# Predicted effects of substitutions in an antibody Fv against acyl carrier protein

The binder covers a mostly helical face of an actinomycete acyl carrier protein, together with the loops at its edge. Acidic side chains there sit beside exposed leucine, isoleucine and valine, so the surface offers both charge and grease. Acyl carrier proteins hold growing acyl chains during fatty acid and polyketide synthesis.

The binder is an antibody Fv, made of VH and VL. All structures and binding effects in this document are computed predictions; nothing has been measured.

Target sequence: MTASPVSRTELRELIADVLDIETASLTDEVRFVEDLHVDSLIALELAVTLERRYQIKVEEAEVVGLHKLPDVYHLLDTKLASA

Starting binder: VH: QVQLVQSGAEVKKPGSSVKVSCKASGGKRLSREISWVRQAPGQGLEWMGWIMARVGYTNYAQKFQGRVIITADESSNTAYMELNSLKSEDTAVYYCAKYYFKVKLVGGGLQSDLKQIWGQGTMVTVSS VL: DIVLTQTPLSLPVSLGDQASISCRSSQSLLNSFGLKDRHWYLQKPGQSPKLLIYKASNQASGVPDRFSGSGSGTDFTLKISRVEAEDLGVYFCSQDLYRTQYTFGAGTKLELK

Folding the sequences together gives this model.
């Protein structure tokens, strides 16, 4: 396999796994904090998982901006475009 | 559905160590923190610490800092709690426990339910 | 360290009674991030604890509607509107500080008169 742009399907599955929910429940409109009750520990687990999977560094300030699944797509697109 | 299955009962001498296992089954890889809680005979519940198995981070109750080591093996979906320098006061049932969310679409809105699953408990007896 | 004080330690009841169990923390759990999570558990002899109420007032899956939780600041309460035989056992309150430290109350034994 070769490196490629972020797969939306794979990212959705990864995040749903970290959040311990069914993938179908994680739509683009679902909000991490308000709808899924993500707290600082879950957010840390997500950030570290993303760093390891995509070989990037995620700053604390960037985590604060991750409210919905599309925000994560955008962060990864930005990070991987500069690599 | 996730199940937590713990290792069997142990009898230990003072000064020795015990390592209790907790295997998660029936689901995806370990996620969220897995907590260890003990209960001495006739006593209440006492939290010992947790591990975030996916990332390897741990946090210990002050009482157990320096005596407890909590680890995880992702390949076997198993967490471990090791308690060193055992005393008779460490005689207890040791439990592992974890959370998961069950998310449902209800009445056009998203509803999440927190569930917590406990292992069956492991009796550790410390006697000379 | 945060100490949880449960009252009463023993609560004799008749079936059908309303029961109320209190839990008080030694420190306020409010801060700029909101309330700390507060939970109630039931443990029957020879069994693991079973989660009843999480985050002060939310019923865990499969828990009957007769169980309710409430509270603010340092005090929170578990109520059982009509006690049934299956409700007998020891009730524990617990709390955490952003899921980094967990504490338990000493327990309240709900038992028949």
């Amino acid at each position: 396999m070769t490196a490629s742009p972020v797969s939306r399907t794979e990212l959705r599955e990864l995040i749903a796994d970290v959040l311990d929910i069914e993938t179908a429940s994680l739509t683009d409109e679902v909000r991490f904090v308000e709808d899924l009750h993500v707290d600082s520990l879950i957010a840390l687990e997500l950030a570290v998982t993303l760093e390891r999977r995509y070989q990037i560094k995620v700053e604390e300030a960037e985590v604060v901006g991750l409210h919905k699944l599309p925000d994560v797509y955008h962060l990864l697109d930005t990070k991987l475009a500069s690599a | 559905q996730v199940q937590l299955v713990q290792s069997g009962a142990e009898v230990k001498k003072p000064g020795s160590s015990v390592k209790v296992s907790c295997k998660a089954s029936g689901g995806k890889r370990l996620s969220r923190e897995i907590s260890w809680v003990r209960q001495a005979p006739g006593q209440g519940l006492e939290w010992m610490g947790w591990i975030m198995a996916r990332v390897g981070y741990t946090n210990y109750a002050q009482k157990f800092q320096g005596r407890v080591i909590i680890t995880a093996d992702e390949s076997s979906n198993t967490a471990y709690m090791e308690l060193n320098s055992l005393k008779s006061e460490d005689t207890a049932v040791y439990y592992c426990a974890k959370y998961y969310f069950k998310v449902k679409l209800v009445g056009g809105g998203l509803q999440s339910d927190l569930k917590q699953i406990w292992g069956q408990g492991t009796m550790v007896t410390v006697s000379s | 360290d945060i100490v949880l004080t449960q009252t009463p330690l023993s609560l004799p009841v008749s079936l059908g009674d309303q029961a109320s169990i209190s839990c008080r923390s030694s420190q306020s759990l409010l801060n700029s991030f909101g309330l700390k999570d507060r939970h109630w558990y039931l443990q029957k002899p020879g069994q693991s604890p079973k989660l009843l109420i999480y985050k002060a007032s939310n019923q865990a899956s499969g828990v009957p509607d007769r169980f309710s939780g409430s509270g603010s600041g340092t005090d929170f309460t578990l109520k059982i509107s009509r006690v049934e035989a299956e409700d007998l056992g020891v009730y524990f309150c617990s709390q955490d500080l952003y899921r980094t430290q967990y504490t338990f109350g000493a327990g309240t034994k709900l038992e028949l008169k």

Numbering runs sequentially along each chain. Binder residues are labelled VH or VL, and all other residues belong to the target. In the starting model, VH R54 forms salt bridges with D17 and E45, VH M52 packs on L41 and E45, VH V103 packs on I21, S25 and L36, and VL R99 pairs with D39. Each variant below is compared with the parent, the best design up to that point.

## 1. VH Y57V, VH Y100E and VL Y102V

VH Y57, in CDR-H2, packs on L44. VH Y100, in CDR-H3, only grazes D20, and VL Y102, in CDR-L3, has no steady contact with the target. Given these substitutions, the model would expect binding that is unaltered, and the parent is kept. None of the three new side chains makes a steady contact. VH R54 loses its salt bridge with E45 and VL R99 its salt bridge with D39, while VL F33 gains packing on A43. The contact between VH Y57 and L44 therefore appears dispensable, at least in this combination.

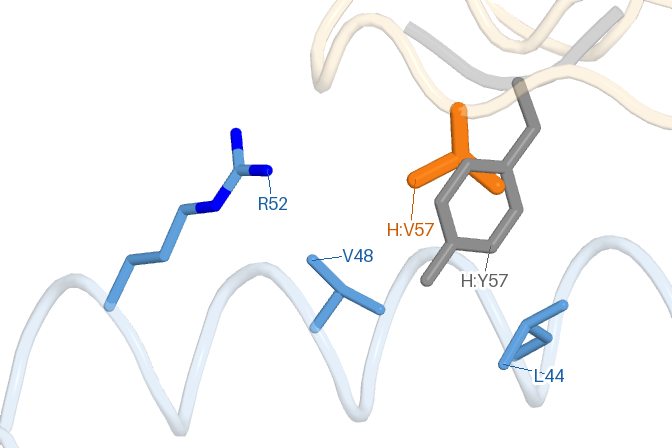
Close-up of VH Y57V, with the old side chain in gray, the new one in orange and target residues L44, V48 and R52 in blue. In every panel, a dashed line is a polar contact in that particular model; the text follows the consensus of the predictions, so the two can differ.

## 2. VH M52N and VL K55Q

VH M52, in CDR-H2, packs on L41 and E45. VL K55, in CDR-L2, lies at the edge of H37 with little contact. For this variant, the interface with the target is predicted to bind worse, so the parent is unchanged. The modelled placement is too uncertain to say what VH N52 or VL Q55 touches. Asparagine is smaller and more polar than methionine, which probably makes it a poorer partner for L41, but the two substitutions are not separated.

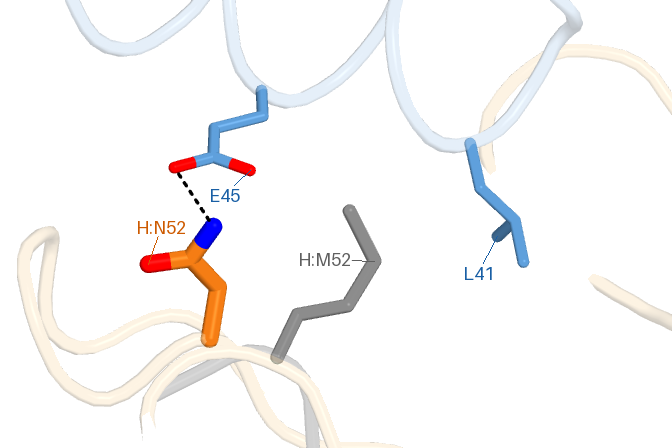
Close-up of VH M52N with target residues L41 and E45.

## 3. VH R32G, VH F101R and VH L110F

VH R32, in CDR-H1, hydrogen-bonds to the backbone of L19, packs on I42 and makes a backbone hydrogen bond to E45. In CDR-H3, VH F101 brushes L19, D20, I21 and L36, and VH L110 packs on V30 and D35. Benchmarked against the parent, the variant is predicted to rank equally for binding, and none of its substitutions is kept. VH G32 retains only a slight contact with E45, and VH R101 packs on I42. VH F110 keeps V30 and D35 and adds S25 and L36. The binder also shifts on the target, and VH R54 loses its salt bridge with E45. The larger aromatic ring at VH 110 may offset part of what is lost at VH 32.

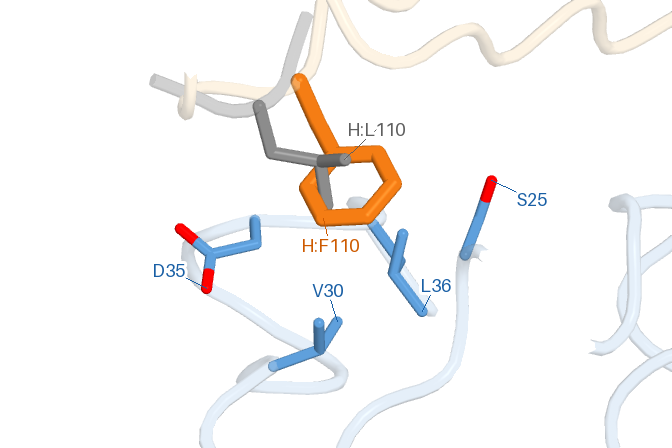
Close-up of VH L110F with target residues S25, V30, D35 and L36.

## 4. VH L110F, VL N58I and VL D96Q

VH L110 again starts from packing on V30 and D35. VL N58, in CDR-L2, and VL D96, in CDR-L3, have no steady target contact. Given this set, the model would expect binding that is improved, and all three substitutions pass into the new parent. VH F110 packs on S25, V30, D35 and L36, VL I58 skims H37, and VL Q96 packs on L41. The binder shifts again: VH R32 now forms a salt bridge with E45, and VH W50 adds packing on L44. VH F110 makes the same contacts in the preceding variant without a predicted gain, so it cannot take the credit alone.

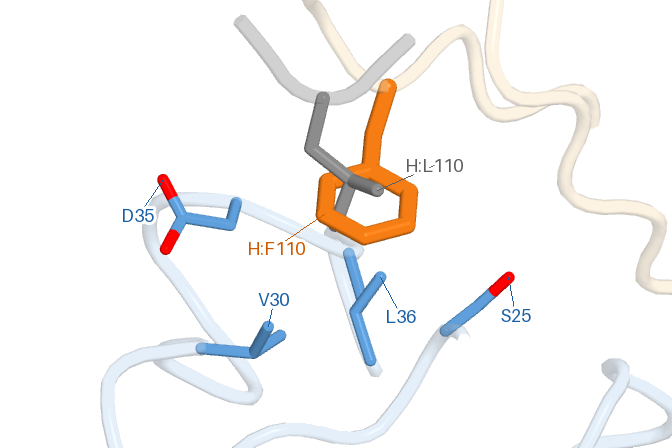
Close-up of VH L110F with target residues S25, V30, D35 and L36.

## 5. VH Y99N, VL I58V and VL Y98S

VH Y99, in CDR-H3, packs on L41, and VL I58 lightly touches H37. VL Y98, in CDR-L3, packs on L44, A47, E60 and V63 and hydrogen-bonds to the backbone of V58. For this variant, the interface is modelled as binding worse than the parent's, and the parent stands. VH N99 and VL S98 have no steady target contact, although VL V58 packs on H37. VH R32 also loses its salt bridge with E45. Serine is probably too small to replace the broad packing of VL Y98, though the loss at VH 99 may contribute.

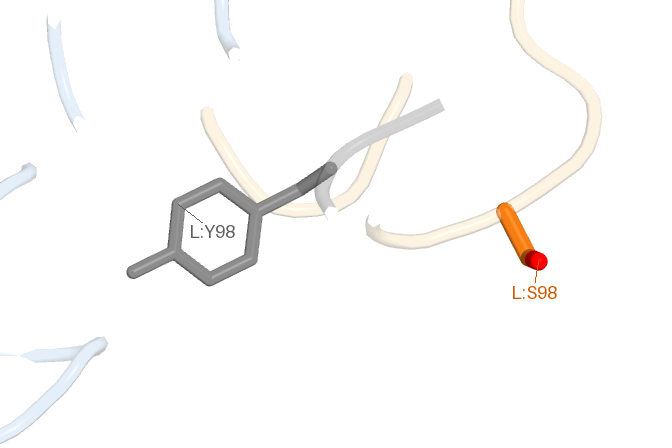
Close-up of VL Y98S, with the old binder laid onto the new pose; no target residue is close enough to be drawn.

## 6. VL S32D and VL D37Y

Both positions are in CDR-L1. VL S32 has no steady target contact, whereas VL D37 packs on S40 and hydrogen-bonds to both its side chain and its backbone. Benchmarked against the parent, the variant is predicted to rank lower for binding and is not carried forward. VL D32 still makes no steady contact. VL Y37 packs on D39 but has no hydrogen bond to S40, and VH R32 loses its salt bridge with E45. The lost polar contacts with S40 are a plausible cause.

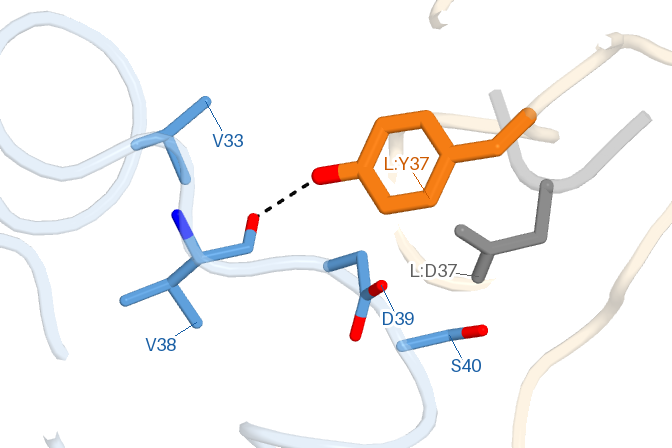
Close-up of VL D37Y with target residues V33, V38, D39 and S40.

## 7. VH S31D, VH F101D and VL D37N

VH S31, in CDR-H1, grazes E45. In the current parent, VH F101 packs on H37 and I42, and VL D37 keeps its packing and hydrogen bonds at S40. Given these substitutions, the model would expect binding that is diminished, and the parent remains in place. VH D31 still only grazes E45, and VH D101 has just weak contact with D20, L36 and H37. VL N37 keeps the hydrogen bond to the S40 side chain but not the one to its backbone. Two added negative charges near acidic target residues are a likely handicap.

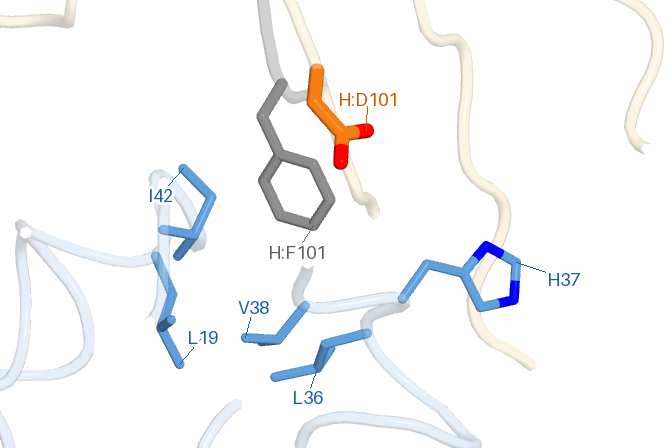
Close-up of VH F101D with target residues L19, L36, H37, V38 and I42.

## 8. VH F101R, VL G34V and VL L97V

VH F101 packs on H37 and I42. VL G34, in CDR-L1, and VL L97, in CDR-L3, have no steady target contact. For this variant, the interface is predicted to bind better, and all three substitutions enter the new parent. VH R101 hydrogen-bonds to the backbone of L19 and L36 and still packs on I42. VL V34 slightly touches E60, and VL V97 slightly touches S40. Elsewhere, VL Y54, a framework residue, gains a hydrogen bond to D39. Arginine's hydrogen-bonding capacity probably helps here, but F101R also appears in an earlier variant with no predicted gain, so its value may depend on its surroundings.

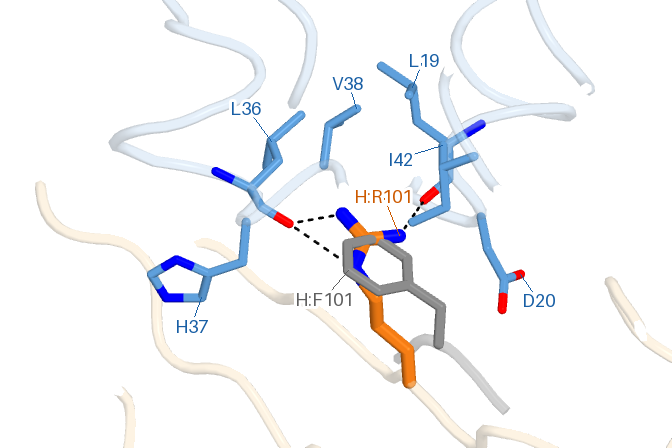
Close-up of VH F101R with target residues L19, D20, L36, H37, V38 and I42.

## 9. VH R54E, VL K55G and VL R99D

In this parent, VH R54 has only marginal contact with D17. VL K55 hydrogen-bonds to the backbone of V38 and packs on D39, and VL R99 packs on L44. Benchmarked against the parent, the variant is expected to rank lower for binding, and the parent is retained. VH E54 sits near D17 with the same charge, VL G55 has no steady contact, and VL D99 still packs on L44. VL Y54 also loses its contacts with D39. Exchanging positive side chains for negative or neutral ones probably suits this acidic surface poorly.

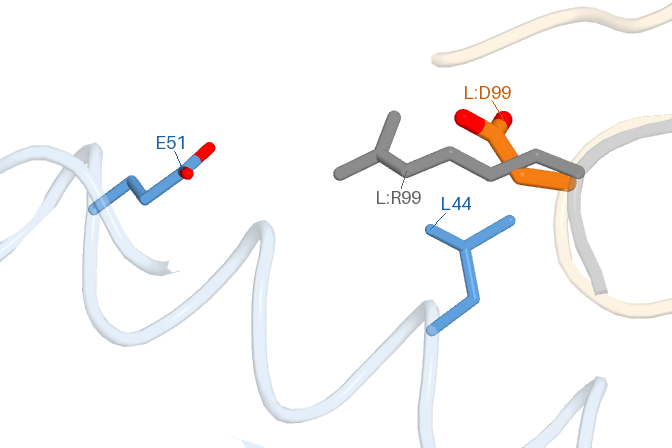
Close-up of VL R99D with target residues L44 and E51.

## 10. VH L105F, VH F110P and VL D37M

VH L105, in CDR-H3, packs on S25, and VH F110 packs on V30, D35 and L36. VL D37 hydrogen-bonds to the side chain and backbone of S40 and packs on D39, despite their like charges. Given this set, the model would expect binding that is greatly diminished, and nothing is carried forward. VH F105 still packs on S25, but VH P110 keeps only V30. VL M37 packs on D39 and S40 without hydrogen bonds. Proline is smaller than phenylalanine and methionine cannot replace aspartate's polar contacts; either loss could contribute, and their shares are unresolved.

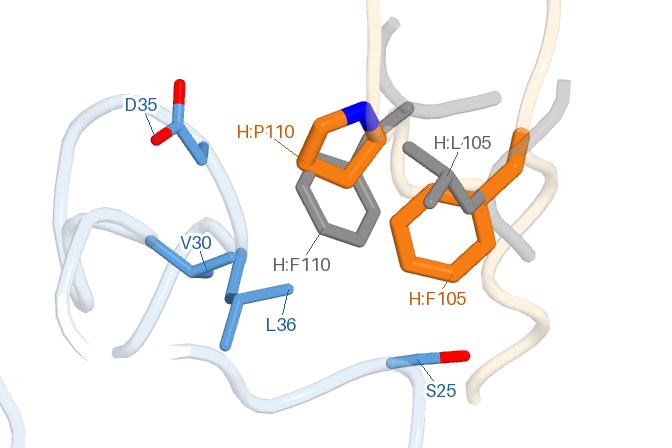
Close-up of VH F110P and VH L105F with target residues S25, V30, D35 and L36.

## 11. VH L105Q, VL D37H and VL K55Y

The starting contacts are VH L105 on S25, VL D37 on D39 and S40, and VL K55 on the V38 backbone and D39. For this variant, the interface is predicted to bind worse, leaving the parent as it was. VH Q105 hydrogen-bonds to S25, and VL H37 keeps both hydrogen bonds to S40. VL Y55 packs on target H37 and D39 and hydrogen-bonds to the H37 backbone and to D39. However, VL Y54 loses its contacts with D39, and VL I58 its packing on target H37. The direct contacts look favorable, so they do not explain the drop.

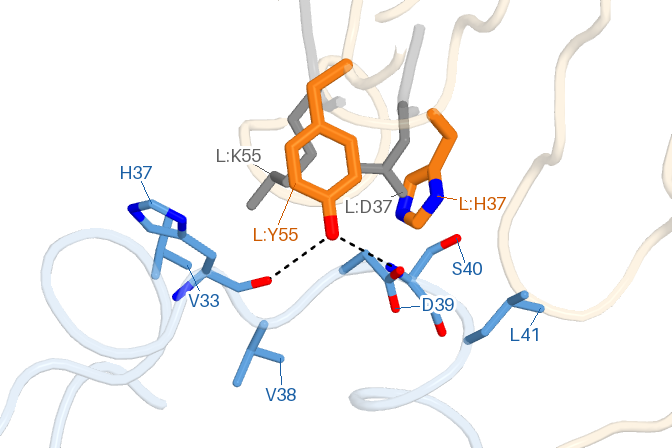
Close-up of VL K55Y and VL D37H with target residues V33, H37, V38, D39, S40 and L41.

## 12. VH Y57K and VH S112L

VH Y57 packs on L44, and VH S112, in CDR-H3, only grazes H37. Benchmarked against the parent, the variant is predicted to rank higher for binding, and both substitutions join the new parent. VH K57 has no steady target contact, while VH L112 packs on H37. VH R101 now hydrogen-bonds to the backbone of H37 instead of L19, and VH R29 loses a salt bridge with D17. The larger, hydrophobic leucine is the more visible source of new contact, though the two substitutions are not tested apart.

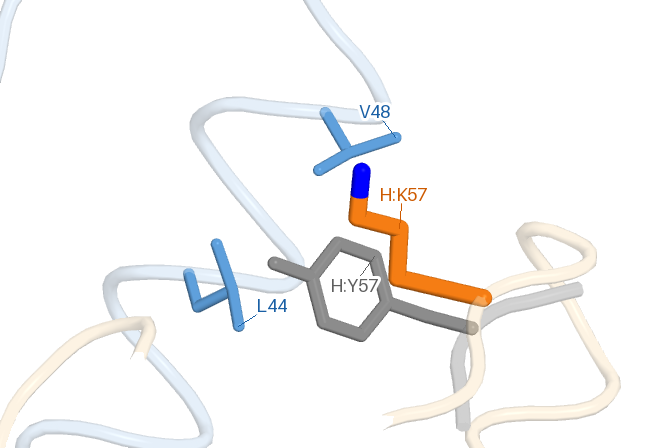
Close-up of VH Y57K with target residues L44 and V48.

## 13. VH R32K and VH Y99L

VH R32 hydrogen-bonds to the backbone of V18 and forms a salt bridge with E45. VH Y99 barely reaches L41. Given these substitutions, the model would expect binding that is diminished, and the parent is kept. VH K32 retains both contacts and adds a salt bridge with D20, while VH L99 lies against the edge of D39. VH R101 and VH F110 also gain packing, on D20 and I21 respectively. These contacts do not account for the weaker prediction.

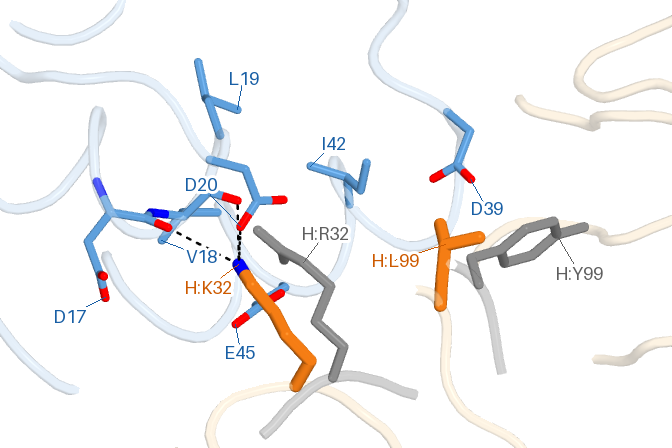
Close-up of VH R32K and VH Y99L with target residues D17, V18, L19, D20, D39, I42 and E45.

## 14. VH R54W, VL S32I and VL Y98M

VH R54 now forms salt bridges with D17 and E45. VL S32 slightly touches V64, and VL Y98 packs on S40, A43, L44, E60 and V63. For this variant, the interface is modelled as binding worse, and the parent holds. VH W54 keeps only a backbone hydrogen bond to R52, VL I32 has no steady contact, and VL M98 packs on just E60 and V63. VH R29 regains a salt bridge with D17. Neutral tryptophan cannot form the salt bridges of arginine, a likely part of the loss alongside the reduced packing at VL 98.

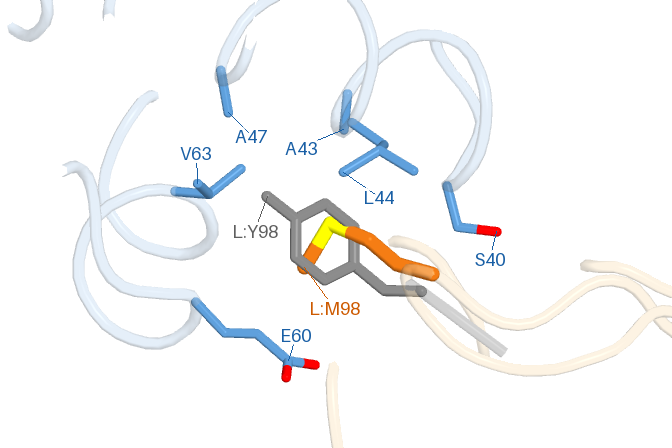
Close-up of VL Y98M with target residues S40, A43, L44, A47, E60 and V63.

## 15. VH K28V and VL A60V

Neither VH K28, in CDR-H1, nor VL A60, in CDR-L2, has a steady target contact in this parent. Benchmarked against it, the variant is predicted to rank equally for binding, so the substitutions are not adopted. Both valines also lack steady contact, while VH Y99 regains packing on L41. The result is consistent with two positions that contribute little directly.

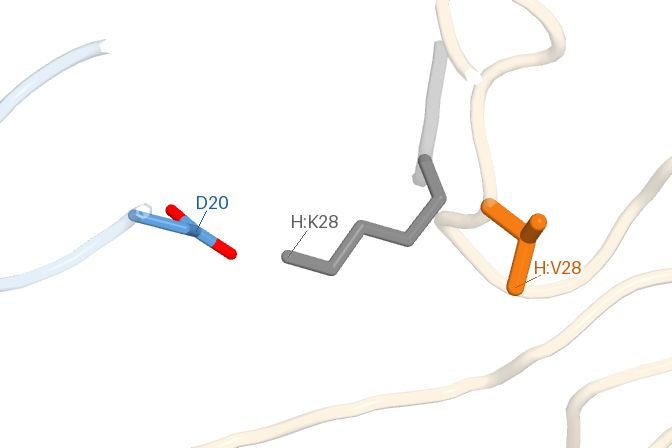
Close-up of VH K28V with target residue D20.

## 16. VH L112F, VL D37L and VL I58L

VH L112 and VL I58 both pack on H37. VL D37 packs on D39 and S40 and hydrogen-bonds to the side chain and backbone of S40. Given this set, the model would expect binding that is greatly diminished, and the parent is retained. VH F112 packs on L36 as well as H37, and VL L58 stays on H37, but VL L37 packs only on D39. VH R101 loses its hydrogen bond to the H37 backbone, and VL Y54 its hydrogen bond to D39. Leucine's inability to hydrogen-bond through its side chain is a plausible contributor.

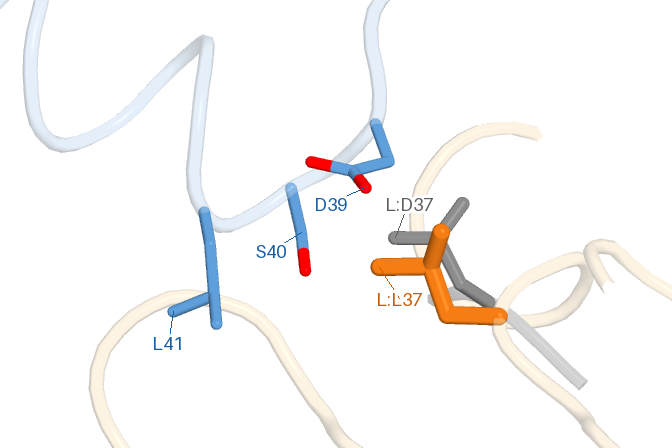
Close-up of VL D37L with target residues D39, S40 and L41.

## Final design

The best design is the parent established by variant 12. It carries VH Y57K, F101R, L110F and S112L, with VL G34V, N58I, D96Q and L97V. Its binding is predicted to be far better than that of the starting design.

Final binder: VH: QVQLVQSGAEVKKPGSSVKVSCKASGGKRLSREISWVRQAPGQGLEWMGWIMARVGKTNYAQKFQGRVIITADESSNTAYMELNSLKSEDTAVYYCAKYYRKVKLVGGGFQLDLKQIWGQGTMVTVSS VL: DIVLTQTPLSLPVSLGDQASISCRSSQSLLNSFVLKDRHWYLQKPGQSPKLLIYKASIQASGVPDRFSGSGSGTDFTLKISRVEAEDLGVYFCSQQVYRTQYTFGAGTKLELK

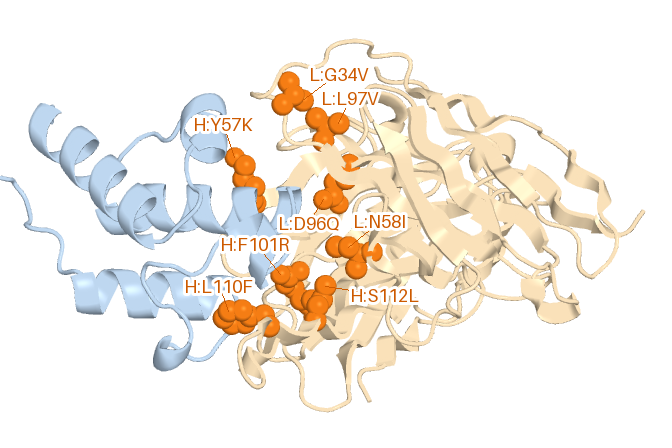
The whole final complex, with the target in pale blue, the binder in pale orange and the side chains that differ from the start as orange spheres.

## What this target wants from a binder

The predictions favor positive side chains where the binder meets the acidic helices. VH R54 pairs with D17 and E45, and both the glutamate and tryptophan variants are predicted to be worse. At VH 32, arginine is the safer choice: glycine is tolerated in one combination, while lysine falls in another despite keeping its contacts. Arginine at VH 101 reaches backbone groups and packs on I42, whereas aspartate there accompanies a loss.

The predictions also favor hydrophobic or aromatic packing between these charges. VH F110 covers V30, D35 and L36, and VL Y98 spans S40 through V63; proline at the first and serine or methionine at the second appear only in weaker variants. VH M52 suits L41, and VH L112 suits H37.

VL D37 is the exception to the charge rule. It sits near D39 but bonds to S40, and every variant replacing it is predicted to be worse, even with histidine, which keeps those bonds. VL K55 is also best left alone, since glutamine, glycine and tyrosine all accompany losses.

Most substitutions are tested together, so these lessons are tentative for any single position. The predictions advise against adding negative charge near the acidic helices, shrinking the aromatic contacts or disturbing VL D37. VH 57 is more permissive, since losing its contact with L44 does not prevent an equal or better prediction.